# A nanobody against an Mrr domain protein from Richelia

A lone tryptophan, set on a strand beside a helix of acidic and aliphatic residues, marks this site on the target, a type IV restriction endonuclease Mrr domain-containing protein from an unclassified Richelia. All structures and binding outcomes here are predicted by computer, with nothing measured.

Target sequence, possibly one domain of the protein: MLEVKNNYYLIADEYGTPELKISNLLRAFSSCPQKLGEGYKEVGLGLFTDEPQLSFLDFYLKQGEKLIIGEIRNYPVLNLDVATSIQEELKVSMQEANAQEAILIVPSIVSTEIQDYLKQHNIIVWDIEDIQVIEEIRNNLIKETVPIQQLAHA

Starting nanobody: QVQLVETGGGLVQAGGSLRLSCAASGSIFSINSMGWFRQAPGKEREFVATIATYLSYSYYADSVKGRFTISRDNGKNMVYLQMHSLKPEDTAIYYCAASKRKRTTDPEDFDYWGQGTQVTVSS

Folding the sequences together gives this model.
């Protein structure tokens, strides 16, 4: 099980906001979406999409023919009140994009209770522990294409 | 409701290879982890390997790292365990399991279990 090692994705600094940092992490998979997860055919950012109906999203995934919309929210705590509010917002966003599922990325620890509540509304949470897994996957892609000197950090 | 069916068990000589398959059916939307556990006679069921269903992430018991590989075929709802360099100590009933939890190796977190398939490694 991965440990939370540092706060890179939790804070704004010279490398950007948490939202920008996570968006850049996801962008690493735009040319190889299947490396992020089995069956993923596309990983895209709303900012760079050619599909105008998706441009309002932070990101999206295509798995087979299924569109999954994505939002990134920097909540320090995702409690039930906040979860209820974002669930209502994402329901509208799913309708507008003609999608049946959403992923909510939150760069903090999210309780299983809150994740289960959101899943009942077709919203899958990727919390800070999931972000760290994605970073590890991205780092393995870099190691596969980069000479031995970067492997010396391990 | 999720059903899991294992195949591919059998008898193999030490140093040999074997591939286990697990077919999943039913309401698999809620499953975040799938994996393999094993139980030797007189021992507790132990973790072998798990794989996430939503990201390309796998986790292995120390005793099998480098020898076993877990993989998925999302289009067929299949999970595989490729076993190499088998040892007599690997002899056990191997169970496919599925969990609603993320990133777990604890058998108590697994909600669904297959019937098991016997793997016997002869010296």
């Amino acid at each position: 099980m991965l440990e939370v090692k540092n706060n890179y994705y939790l804070i704004a600094d010279e490398y950007g906001t948490p939202e920008l940092k996570i968006s850049n992490l996801l962008r690493a998979f735009s040319s190889c979406p299947q490396k992020l997860g089995e069956g993923y055919k596309e990983v895209g950012l709303g900012l760079f999409t050619d599909e105008p109906q998706l441009s309002f999203l932070d990101f999206y995934l295509k798995q087979g023919e299924k569109l999954i919309i994505g939002e990134i929210r920097n909540y320090p705590v995702l409690n039930l009140d906040v979860a209820t509010s974002i669930q209502e917002e994402l329901k509208v966003s799913m309708q507008e994009a003609n999608a049946q599922e959403a992923i909510l990325i939150v760069p903090s620890i999210v309780s299983t209770e809150i994740q289960d509540y959101l899943k009942q509304h077709n919203i899958i949470v990727w919390d800070i522990e999931d972000i760290q897994v994605i970073e590890e996957i991205r780092n393995n892609l870099i190691k596969e294409t980069v000479p031995i000197q970067q492997l010396a950090h391990a | 409701q999720v059903q899991l069916v294992e195949t591919g068990g059998g008898l193999v000589q030490a140093g040999g290879s074997l591939r286990l398959s697990c077919a999943a059916s039913g309401s698999i939307f809620s499953i975040n982890s799938m994996g393999w556990f094993r139980q030797a006679p007189g021992k507790e069921r132990e973790f072998v390997a798990t794989i996430a269903t939503y990201l390309s992430y796998s986790y292995y018991a120390d005793s099998v790292k480098g020898r076993f590989t877990i993989s998925r075929d999302n289009g067929k709802n299949m999970v595989y365990l490729q076993m190499h360099s088998l040892k007599p100590e690997d002899t056990a009933i191997y169970y496919c399991a599925a969990s609603k939890r993320k990133r777990t190796t604890d058998p108590e977190d697994f909600d669904y279990w297959g019937q098991g398939t016997q793997v016997t490694v002869s010296s």

Numbering runs sequentially along each chain, without an antibody scheme. The binder's CDR2 lies against that tryptophan, target W126, while CDR3 meets target D127, E129 and D130. Each mutant is compared with its parent, the best design so far.

## The CDR2 loop

What happens with S56->E and Y57->L in CDR2?

The pair is predicted to be severely damaging. In the parent, binder S56 hydrogen bonds to the target backbone from K35 to G37, and binder Y57 rests on target V133. The mutant has no reliable bound structure, so neither replacement can be singled out.

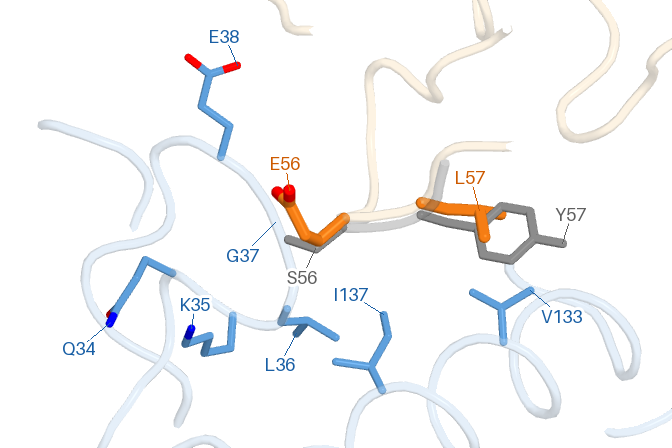
S56->E and Y57->L near target K35, L36, G37 and V133, with old side chains gray, new ones orange and target residues blue. Each close-up shows one of several predicted models, with close polar atoms joined by dashes; the discussion ignores those that don't recur across predictions.

How does L55->F fare in the same loop?

It is predicted to be damaging. Leucine nestles among target L36, W126, V133 and I134, whereas phenylalanine trades L36 for D130. Binder Y54 and S56 lose their hydrogen bonds to target D130 and G37 respectively, suggesting that the larger ring displaces its neighbors.

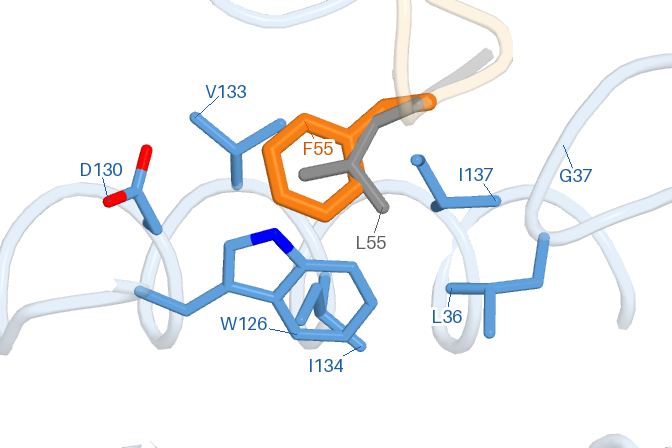
L55->F among target L36, W126, D130, V133 and I134.

What about Y54->F with S56->D?

Together they are predicted to be damaging. Binder F54 has no hydroxyl to offer target D130, and it leaves target W126 for K119 and I124. Binder D56 keeps only the main-chain bond to target L36, perhaps because a carboxylate cannot donate hydrogen bonds as serine does.

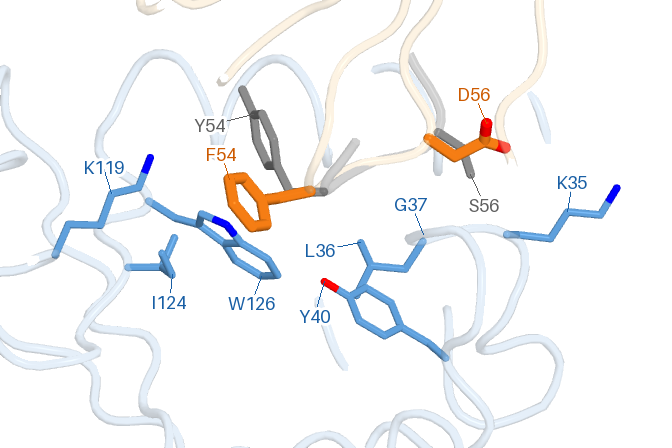
Y54->F and S56->D with target L36, G37, K119, I124 and W126.

## The CDR3 loop

What does R103->M do in CDR3?

This replacement is predicted to be tolerated, with no real change, and the parent stays. Arginine forms salt bridges with target D127, E129 and D130, while methionine only grazes target M1. Those bridges may be worth little overall, since pairing charges means stripping water from them.

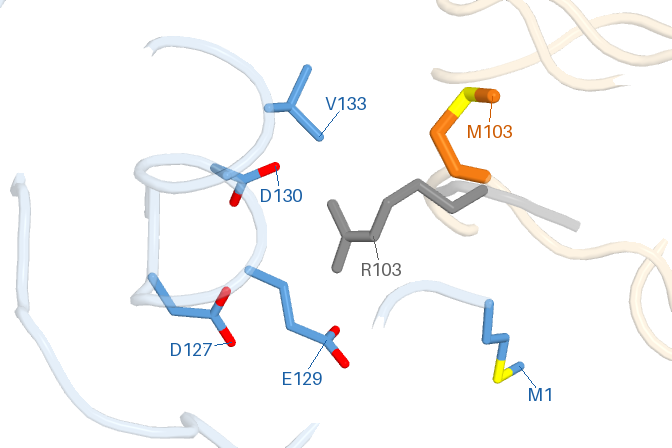
R103->M beside target M1, D127, E129 and D130.

And F110->Y, further along CDR3?

It is predicted to be advantageous, and this mutant becomes the parent. Neither ring makes lasting contact with the target. Binder S56 gains a hydrogen bond to the backbone of target L36, but the contacts do not explain how the added hydroxyl helps.

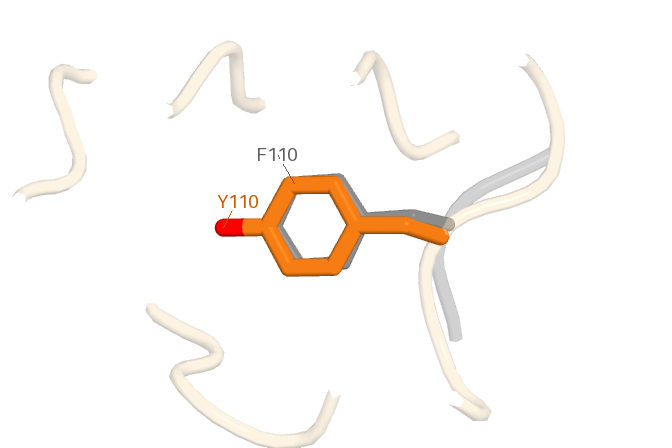
F110->Y, with no target residue near enough to draw.

## The loops around the acidic helix

How do S56->V and R103->H perform together?

The combination is predicted to be damaging. Binder V56 lies against target K35, L36 and G37 but cannot make serine's side-chain hydrogen bonds, and binder Y54 loses its backbone bond to target Y40. Binder H103 exchanges salt bridges for a hydrogen bond to target D130 and touches E129 and V133.

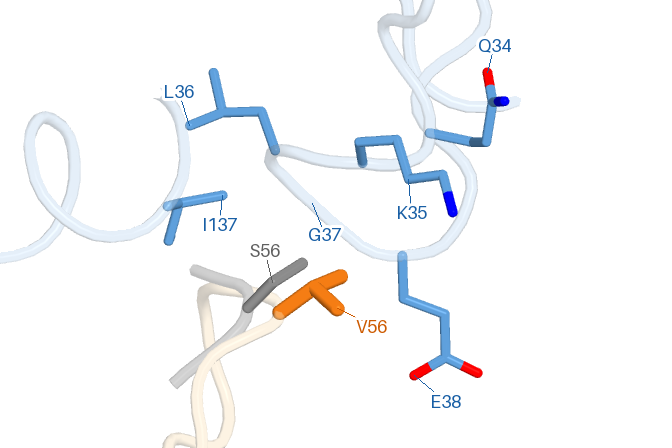
S56->V against target K35, L36, G37 and I137.

What if R103->H comes with A52->L in CDR2?

This pairing is predicted to be advantageous, and both replacements join Y110 in the parent. Binder L52 brushes target V133, where alanine had no stable contact. Binder H103 gives up arginine's salt bridges but fits against target E129, D130 and V133, hydrogen bonds to D130 and makes a main-chain bond with target M1. Binder Y57 also gains contact with target E136 and I137. A compact polar ring may suit this helix, though neither replacement is tested alone.

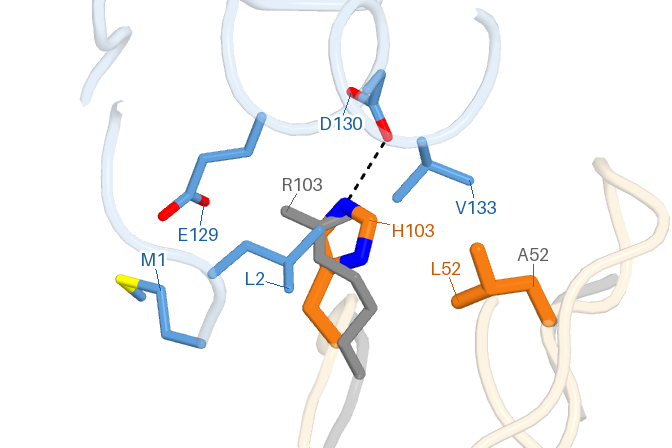
A52->L and R103->H near target M1, E129, D130 and V133.

What follows from S33->A in CDR1 plus H103->F?

The mutant is predicted to be severely damaging to binding. Binder position 33 has no persistent target contact before or after. Binder F103 still covers target E129, D130 and V133, but the hydrogen bonds to D130 and M1 disappear, and the nanobody shifts on the target.

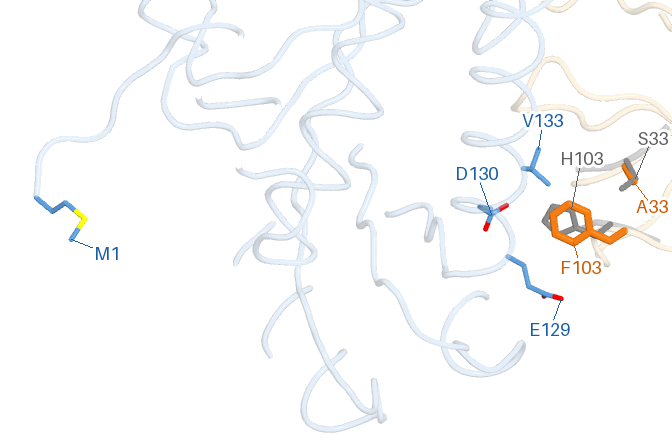
S33->A and H103->F with target M1, E129, D130 and V133.

How does Y54->F fare alone?

Removing this one hydroxyl is predicted to be severely damaging. Binder F54 keeps its backbone bond to target Y40 and its contact with W126, but leaves target D130 for I124. The tyrosine's hydrogen bond to D130 probably holds the ring in place.

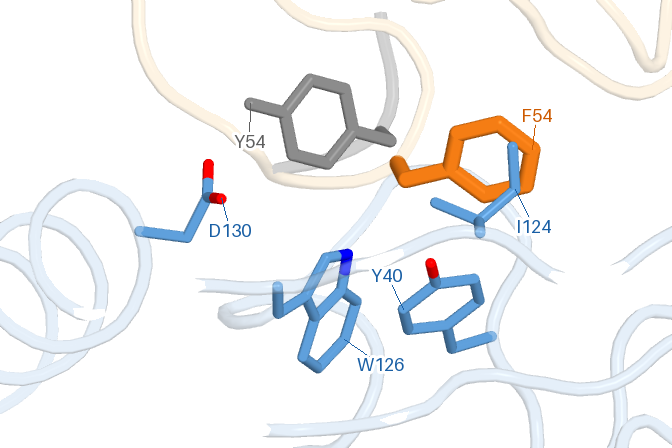
Y54->F among target Y40, I124, W126 and D130.

And H103->F alone?

It is predicted to be damaging. Phenylalanine preserves histidine's packing and the main-chain bond to target M1, and even reaches target L2. It cannot hydrogen bond to target D130, however, and extra nonpolar contact apparently fails to compensate.

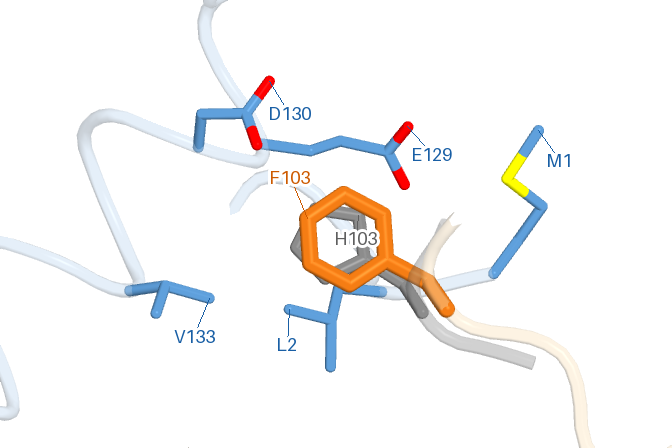
H103->F beside target M1, L2, E129, D130 and V133.

## CDR2 and its CDR3 neighbors

What comes of L55->F with S56->K?

The prediction is that they are severely damaging. Binder F55 adds target D130 and V133 to leucine's contacts, while binder K56 loses serine's bond to target G37. Binder Y54 loses its hydrogen bond to D130, as it does with L55->F alone, again suggesting crowding.

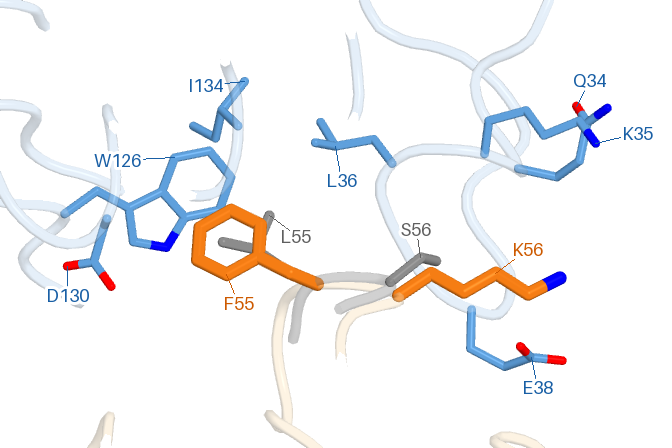
L55->F and S56->K near target K35, L36, W126, D130 and I134.

What is the effect of Y59->I, at the edge of CDR2?

Isoleucine here is predicted to be damaging. Tyrosine only skims target L2 and V133, and the shorter side chain has no lasting contact. Binder H103 also stops packing against target E129 and D130, so Y59 may help support CDR3.

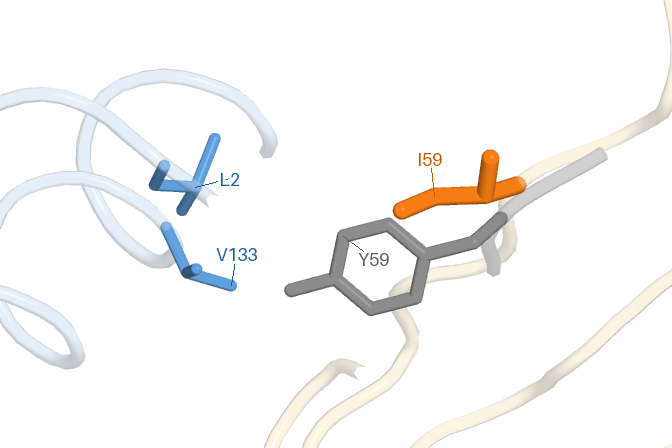
Y59->I near target L2 and V133.

How about Y57->H with K102->I in CDR3?

These replacements are predicted to be severely damaging. In the parent, binder Y57 lies along target V133, E136 and I137, while binder K102 forms a salt bridge with target D130 and hydrogen bonds to Q115 and the V125 backbone. Isoleucine cannot supply those polar links, but no dependable complex emerges to show which replacement matters more.

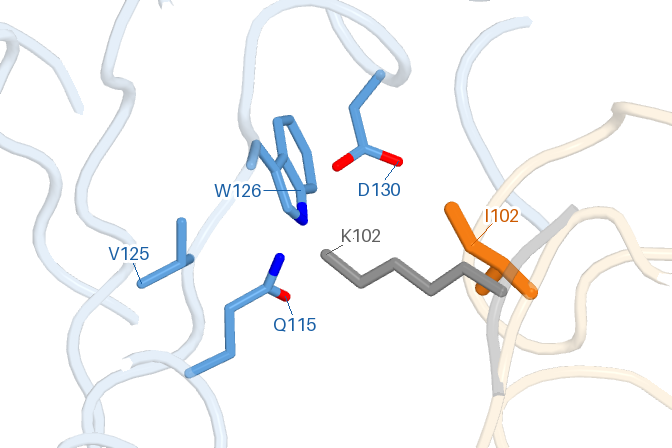
K102->I, with the mutant laid onto the parent's pose, beside target Q115, V125, W126 and D130.

Where do Y54->K and Y57->L lead?

They are predicted to be severely damaging, leaving no trustworthy binding pose. The binder gives up one ring against target W126 and D130 and another along target V133, E136 and I137. Lysine could in principle pair with D130, but probably cannot reproduce tyrosine's flat packing surface.

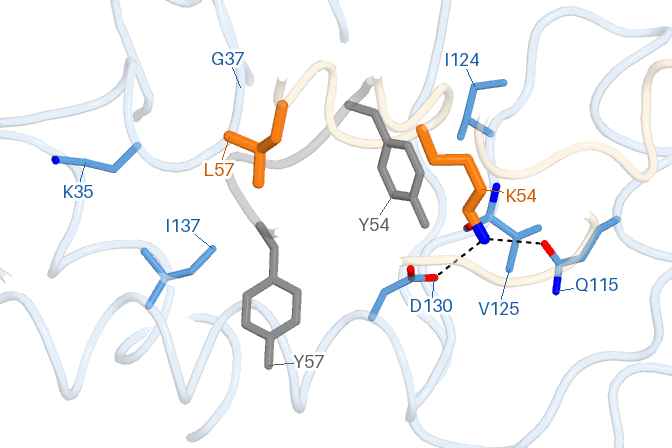
Y54->K and Y57->L with target Q115, I124, V125, D130 and I137.

What if Y54->F is paired with L55->W?

Again the effect is predicted to be severely damaging, and the nanobody cannot be placed with confidence. Losing the hydroxyl that bonds to target D130 is already costly alone. Tryptophan may also overfill leucine's space among target L36, W126 and I134, though its share is unknown.

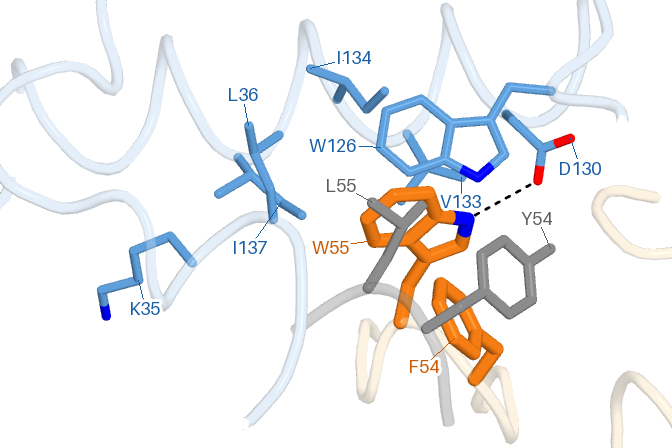
Y54->F and L55->W near target L36, W126, D130 and I134.

How does Y54->K do alongside L55->V?

This pair is also predicted to be severely damaging, with no convincing bound arrangement. The binder's tyrosine against target W126 and D130 is gone, and valine may be too short to span target L36, W126 and I134 as leucine does. The two effects cannot be separated.

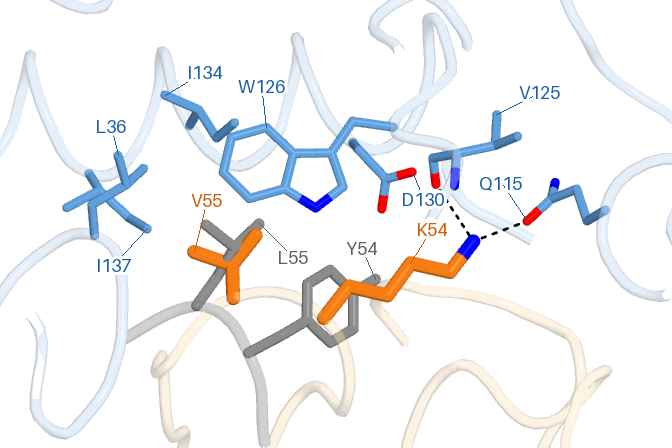
Y54->K and L55->V with target L36, W126, D130 and I134.

What happens with Y54->F and H103->R?

The two are predicted to be severely damaging. Binder R103 regains salt bridges with target D127, E129 and D130 but lacks histidine's contacts with M1 and V133. Binder F54 moves from target W126 and D130 to I124. A salt bridge to D130 from CDR3 seems unable to stand in for the tyrosine's hydrogen bond.

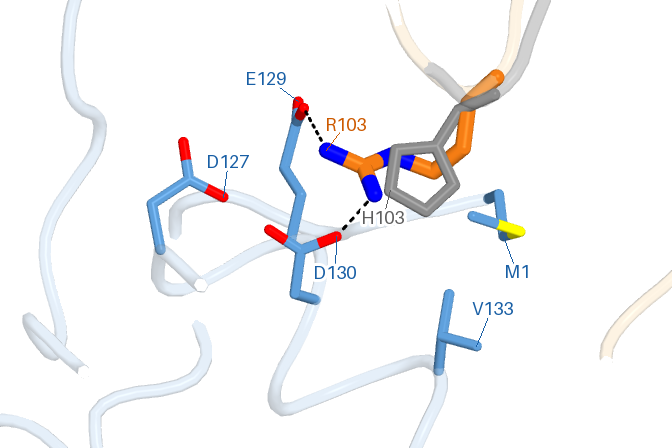
H103->R beside target M1, D127, E129, D130 and V133.

## The whole interface

The best design carries A52->L, R103->H and F110->Y, a set predicted to be strongly advantageous over the starting nanobody, with a confidently modelled interface.

Its sequence: QVQLVETGGGLVQAGGSLRLSCAASGSIFSINSMGWFRQAPGKEREFVATILTYLSYSYYADSVKGRFTISRDNGKNMVYLQMHSLKPEDTAIYYCAASKRKHTTDPEDYDYWGQGTQVTVSS

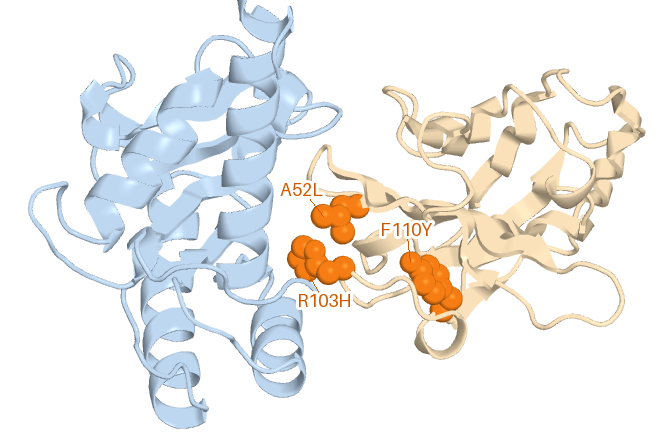
The final complex, with the target pale blue, the binder pale orange and the side chains from A52->L, R103->H and F110->Y as orange spheres.

What does this target want from a binder?

The predictions favor polar partners around target D130, with close-fitting nonpolar contacts beside them. The clearest need is tyrosine at binder position 54, its ring on target W126 and its hydroxyl on D130. Histidine at binder 103 does better than phenylalanine, probably by bonding to the same aspartate, and leucine at 55 suits the patch of target L36, W126 and I134.

The favored design also keeps a small hydrogen-bond donor at binder 56 for the target backbone, a tyrosine at 57 along the helix and a lysine at 102 for target D130, although these positions are only ever changed in pairs. Away from the center, the predictions favor binder Y59, Y110 and, in company with H103, L52, despite little or no direct contact.

They argue against removing the hydroxyl at binder 54, putting an aromatic ring at 55 or making 103 a purely nonpolar ring, and no mutant with a charged or branched residue at 56 does well. Acidic as this surface is, more salt bridges do not by themselves improve predicted binding.